The target is an addiction module antidote protein from Sutterellaceae.

Target sequence: MSNEKLSYKGYEGSVEVSPDGRFTGKVLDIRCGLIYEGLTLVELQDAFQSVIDAYLDYCSNESIRAEKPSSFPDVLNTKLCKPYDAVDFLESKEDYALYLQSCFEEDPGDGSLIKSAILDIAKAKGMAEVARESGLTREGLYKALGPAGNPKFGTVTKILSALGIELRPIVAPQIKTA

Starting minibinder: QYYMPDPNLPGITAQNYVAAYEELLKDYPDDELLQQALQRYQEAAENGASEEEVKALAEEYKYPMFKFYVRSR

All structures and binding effects here were computed rather than measured, so they may be mistaken.

The first round tried P7L, and predicted binding was essentially unchanged. Pro7, in a binder loop, had rested against the target's Phe89, whereas leucine found no lasting partner. That contact seemed to contribute little, but giving it up brought no benefit, and the starting design remained the parent sequence.

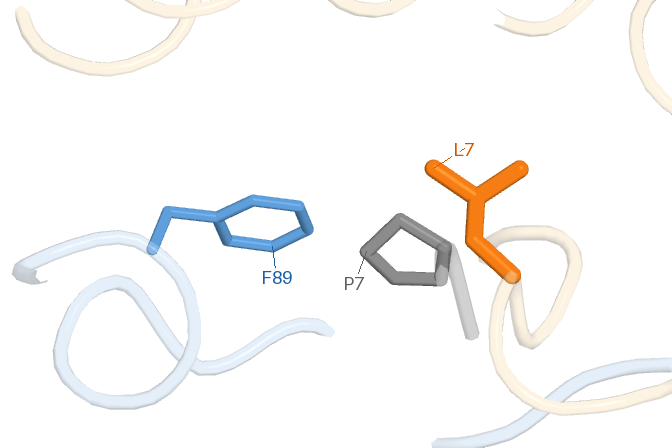
P7L beside target Phe89, with the old side chain in gray, the new one in orange and target residues in blue. In every panel, a dashed line is a polar contact in that particular model; the description keeps to bonds found in a majority of the models.

V70N, in the binder's third helix, was expected to reduce affinity. Valine had sat among target Tyr99, Cys103, Glu106 and Leu113. Asparagine kept only Leu113 of these and added a hydrogen bond to target Ser102. An amide is costly to pull out of water, and the new bond may not have repaid that cost and the lost packing.

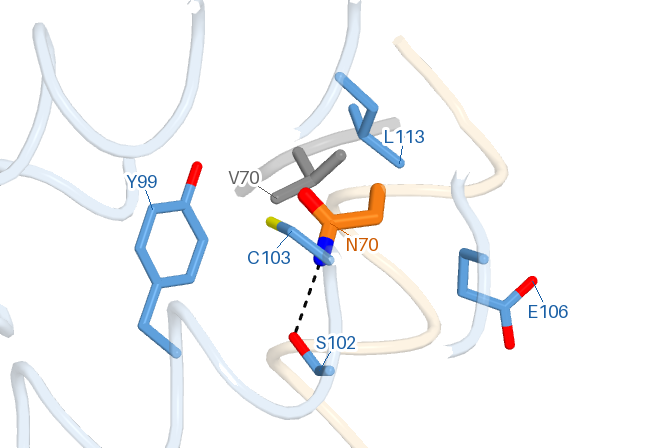
V70N among target Tyr99, Ser102, Cys103, Glu106 and Leu113.

With L9K, predicted binding stayed about the same. Like leucine, the lysine in this binder loop lay against target Leu80, and it also hydrogen-bonded to the backbone of target Lys79. Lysine's long hydrocarbon stem can stand in for a nonpolar side chain while its tip makes polar contacts. The replacement was not kept in this round.

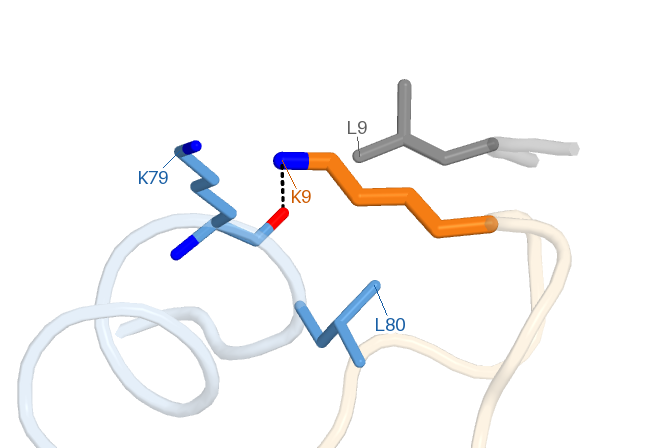
L9K next to target Lys79 and Leu80.

Next came Y69V, which reduced predicted binding. From the third helix, the binder's tyrosine had spanned target Tyr84, Ala86 and Tyr99, while valine reached only Tyr84. The short, branched side chain probably could not cover a surface that suited a broad aromatic ring.

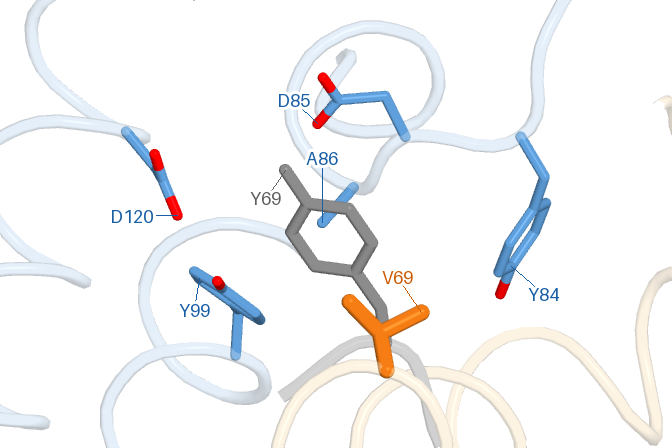
Y69V with target Tyr84, Ala86, Tyr99 and nearby residues.

A19R, in the binder's first helix, made little difference to predicted binding. Alanine had touched target Val75 and Leu76. Arginine instead leaned on target Ser70 and hydrogen-bonded to its backbone. Swapping nonpolar contacts for a more polar one appeared to be an even trade, and the parent sequence stood.

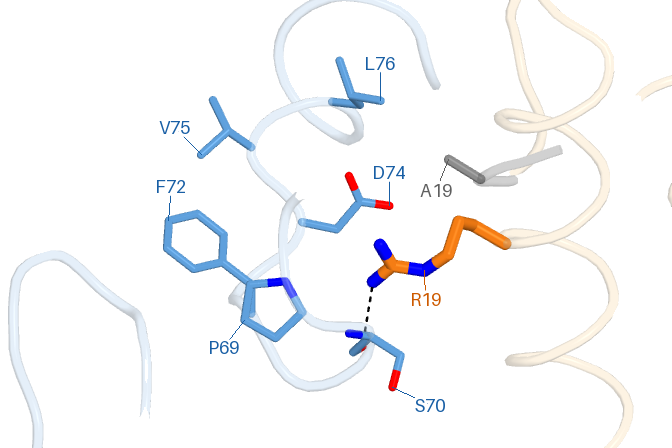
A19R near target Ser70, Val75 and Leu76.

The replacement L25Q was expected to reduce affinity. Neither residue at this first-helix position made steady contact with the target, so direct contacts did not explain the result. Elsewhere, binder Lys67 lost its salt bridge to target Glu105, which could reflect a change in how the binder's helices sat.

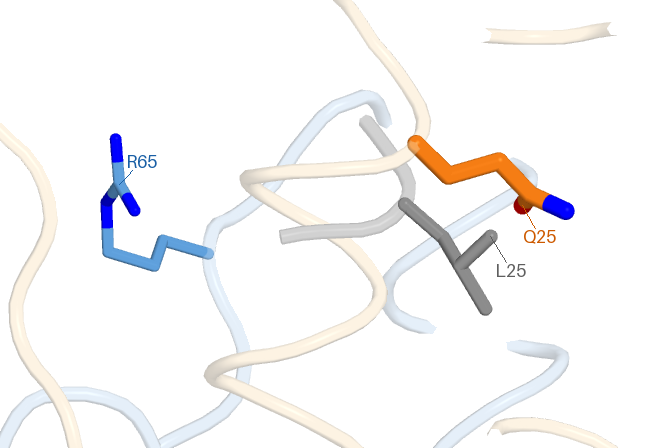
L25Q shown with target Arg65.

D6L, in a binder loop, lowered predicted binding. The backbone hydrogen bond to target Leu80 survived, and leucine touched target Lys82 and Asp88, but it could not reproduce aspartate's salt bridge to Lys82. Binder Tyr63 also lost its hydrogen bond to target Asp95, so the cost may have extended beyond the missing charge.

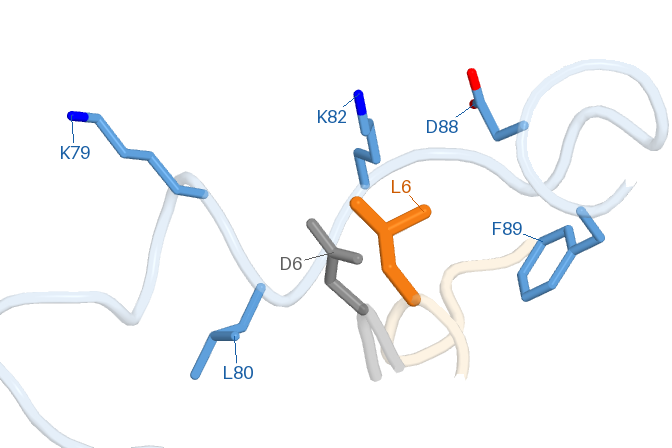
D6L alongside target Leu80, Lys82 and Asp88.

The following round tested A19L, and predicted binding improved. Leucine retained alanine's contacts with target Val75 and Leu76 and extended to Asp74. A larger nonpolar side chain plausibly covered this stretch more fully, whereas arginine had turned toward another partner. The Leu19 design became the parent sequence.

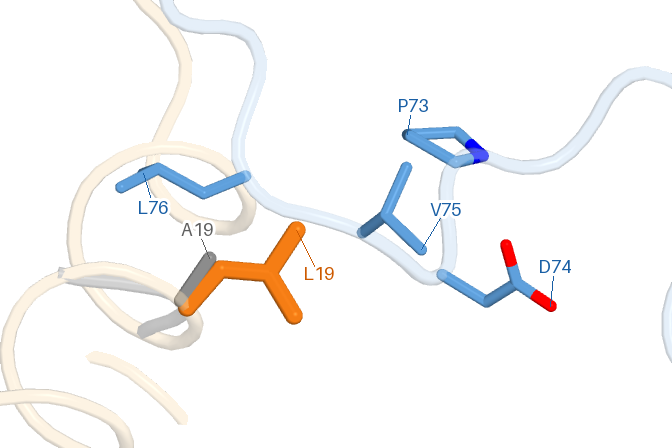
A19L against target Pro73, Asp74, Val75 and Leu76.

V70A was expected to enhance affinity. In the current parent sequence, the binder's valine touched target Cys103 and Glu106. Alanine kept both and added Ser102, while binder Arg71 gained contact with target Glu106 and binder Arg73 with target Leu113. A small residue that favors helices may have let the third helix settle closer. Ala70 was carried forward alongside Leu19.

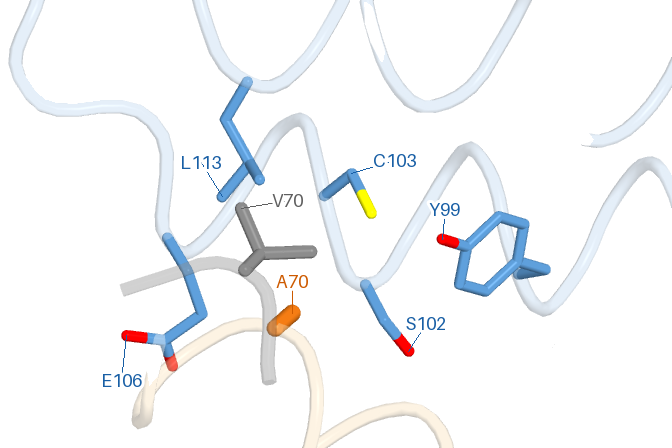
V70A facing target Ser102, Cys103, Glu106 and their neighbors.

Q15E left predicted binding roughly unchanged. The binder's first-helix glutamine had contacted target Phe72 and Pro73 and hydrogen-bonded to the Pro73 backbone. Glutamate, which cannot donate such a bond, held no steady contact, and binder Leu19 lost some packing too. These interactions apparently counted for little, and Gln15 stayed.

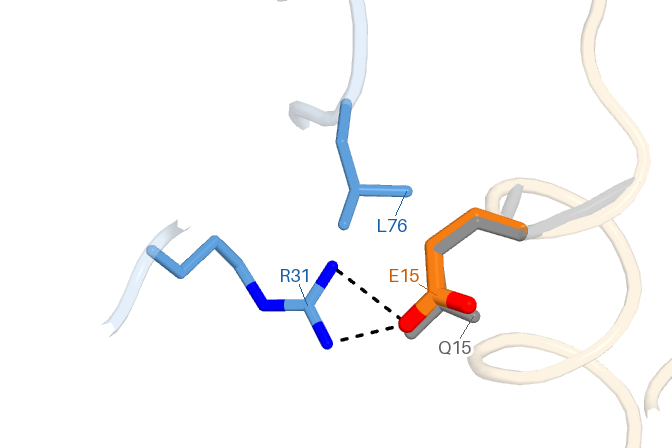
Q15E shown with target Arg31 and Leu76.

After Y63L, predicted binding was sharply reduced. The binder's third-helix tyrosine had pressed against target Asp95 and Leu98 and formed a hydrogen bond to Asp95. Leucine preserved only the Leu98 contact, and binder Tyr2 and Gln15 lost contacts farther away. The site seemed to need tyrosine's pairing of a flat ring with a hydroxyl that can bond to a carboxylate.

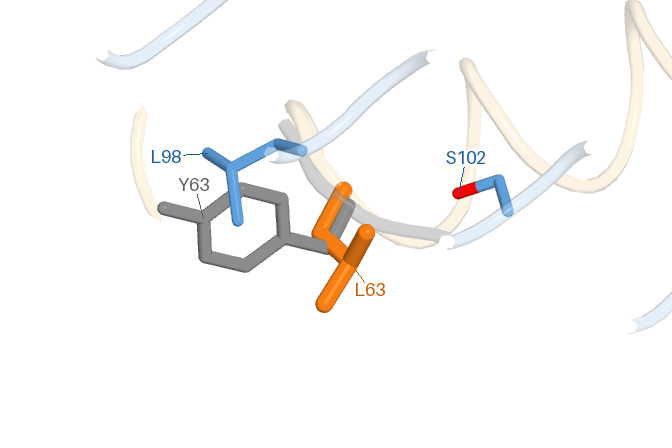
Y63L near target Leu98 and Ser102.

L19W had no clear effect on predicted binding. The binder's leucine had lain along the target from Pro73 to Leu76, while tryptophan touched Phe72 and Val75, and binder Gln15 lost its hold on that segment. The position appeared to accept large hydrophobic side chains of quite different shapes. Leucine remained in the parent sequence.

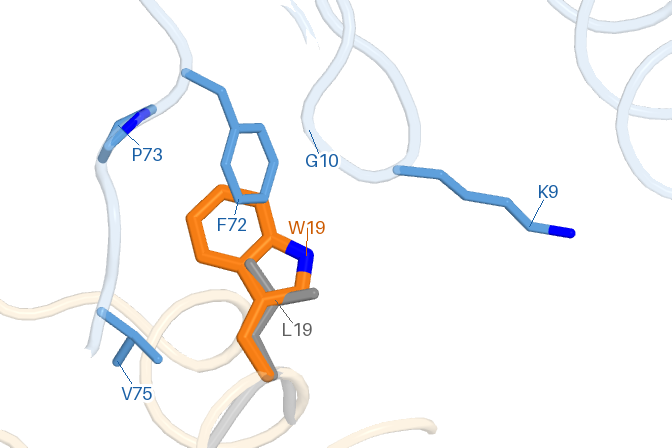
L19W beside target Phe72, Pro73 and Val75.

A70R was expected to reduce affinity greatly. Arginine made attractive contacts with the target, including a hydrogen bond to Ser102, a salt bridge to Glu106 and packing against Cys103 and Leu113. However, binder Lys62 came away from target Phe89, and binder Phe66 from target Ala86. Bulk in place of alanine probably displaced the helix, consistent with alanine also faring better than valine, and valine better than asparagine.

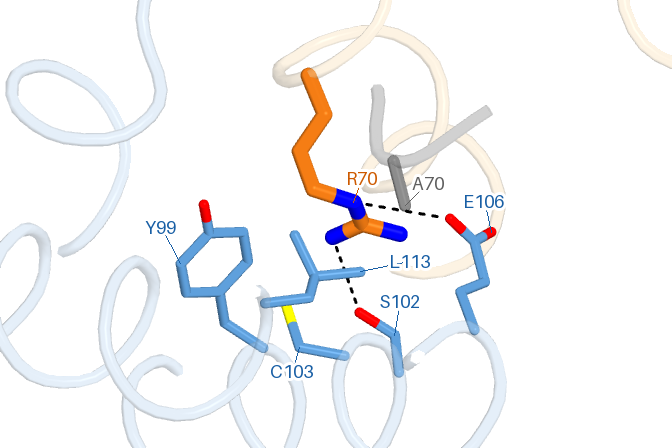
A70R among target Ser102, Cys103, Glu106 and Leu113.

F66Y added a hydroxyl to a ring on the binder's third helix, and predicted binding was reduced. Phenylalanine had nestled among target Ala86, Phe89, Leu90 and Tyr99. Tyrosine hydrogen-bonded to the Phe89 backbone and kept Leu90 and Tyr99, but its other packing shifted to Asp95 and Leu98. This largely nonpolar pocket likely suited the plain ring better.

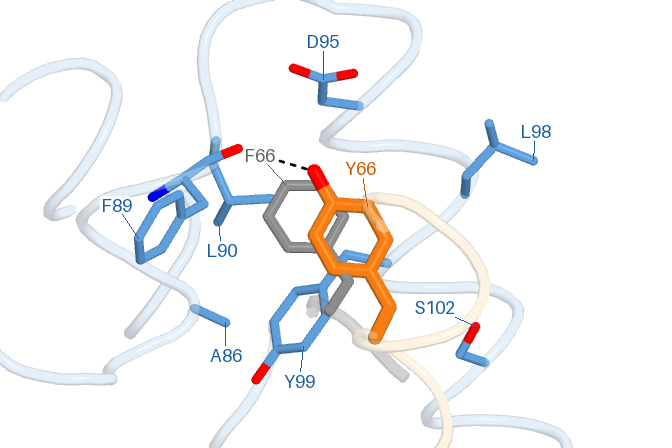
F66Y surrounded by target Ala86, Phe89, Leu90, Asp95, Leu98 and Tyr99.

Another round tried L9F, which lowered predicted affinity. Both leucine and phenylalanine lay against target Leu80, so the contacts offered no explanation. Since lysine had been tolerated here, a rigid ring may simply have fitted this binder loop less comfortably than a flexible chain.

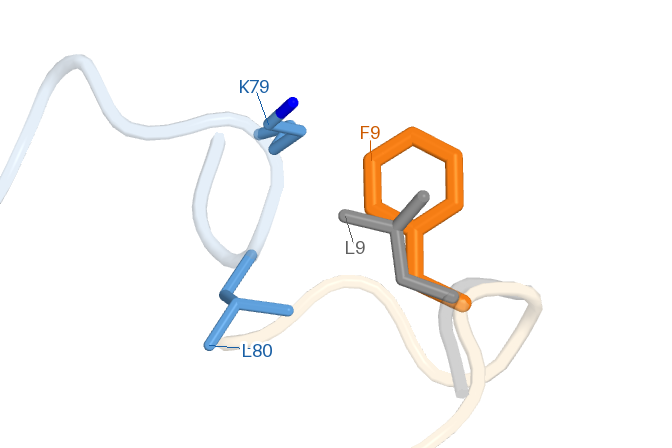
L9F next to target Lys79 and Leu80.

Y2W+L9K improved predicted binding. Near the binder's N terminus, tryptophan preserved tyrosine's backbone hydrogen bond and packing with target Tyr84. Binder Lys9 kept the contact with target Leu80 and again bonded to the Lys79 backbone, although binder Asp6 lost its salt bridge to target Lys82. L9K alone had been neutral in an earlier parent sequence, but Y2W was never tried alone, so the gain could only be assigned to the pair. Both replacements entered the parent sequence.

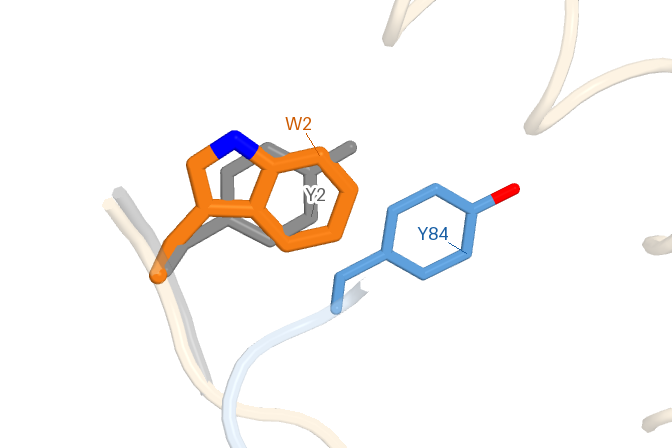
Y2W against target Tyr84.

R73P, at the binder's C terminus, was expected to reduce affinity. Arginine had hydrogen-bonded to target Tyr99 and Ser116, touched Leu113 and formed a salt bridge with Asp120. Proline made no lasting contact, presumably because it lacks the reach, charge and hydrogen-bond donors that this polar patch called for.

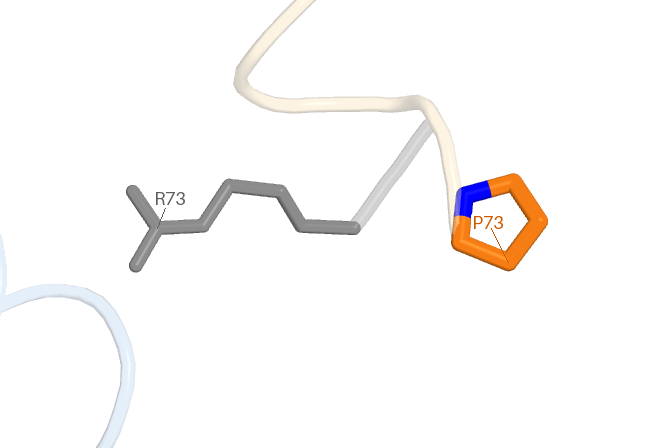
R73P, with no target residue close enough to be drawn.

With W2D+R73N, predicted binding was greatly reduced. Binder Asp2 maintained the backbone hydrogen bond to target Tyr84 but lost the packing that tryptophan had supplied. Binder Asn73 retained none of arginine's contacts with target Tyr99, Leu113, Ser116 and Asp120. Losses at both ends of the binder probably contributed, though their shares could not be separated. Neither replacement was kept.

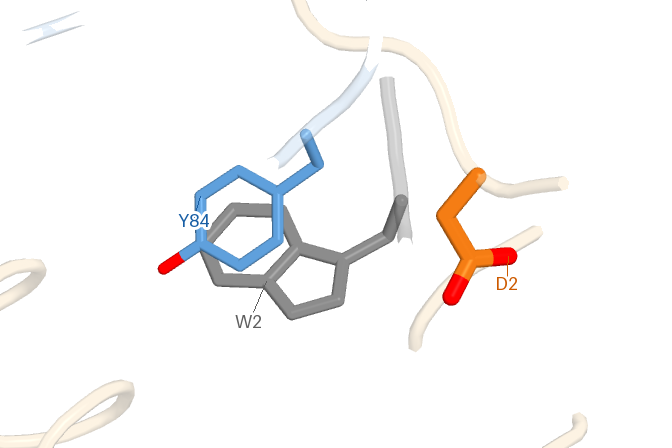
W2D beside target Tyr84.

The best design overall carried Y2W+L9K+A19L+V70A. Its predicted binding was much improved over the starting design, and its interface was modelled with confidence.

Final sequence: QWYMPDPNKPGITAQNYVLAYEELLKDYPDDELLQQALQRYQEAAENGASEEEVKALAEEYKYPMFKFYARSR

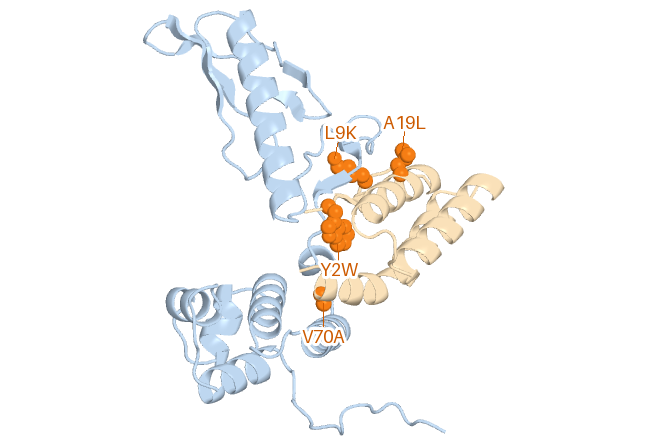
The final complex, with the target in pale blue, the binder in pale orange and side chains that differ from the start as orange spheres.

The predictions favor a binder that holds this target with an extended N-terminal segment and a helix. In the segment, binder positions 2, 4 and 6 form backbone hydrogen bonds with target Tyr84, Lys82 and Leu80. The favored side chains there are an aromatic at 2, aspartate over leucine at 6, and lysine or leucine over phenylalanine at 9, with Trp2 and Lys9 the best pairing tried.

Along the binder's third helix, the models favor Tyr63 for its bond to target Asp95, Phe66 for the nonpolar pocket, Tyr69 for its broad ring and a small alanine at 70. Just beyond, binder Arg73 supplies a long, positive side chain for target Asp120. A large hydrophobic residue is also preferred at binder position 19, although it had no steady target contact in the final model, and leucine is preferred to glutamine at 25. The changes to avoid are shrinking the interface aromatics, adding a hydroxyl at 66, removing the terminal arginine, and placing a bulky or polar residue at 70, even one that offers a new hydrogen bond or salt bridge.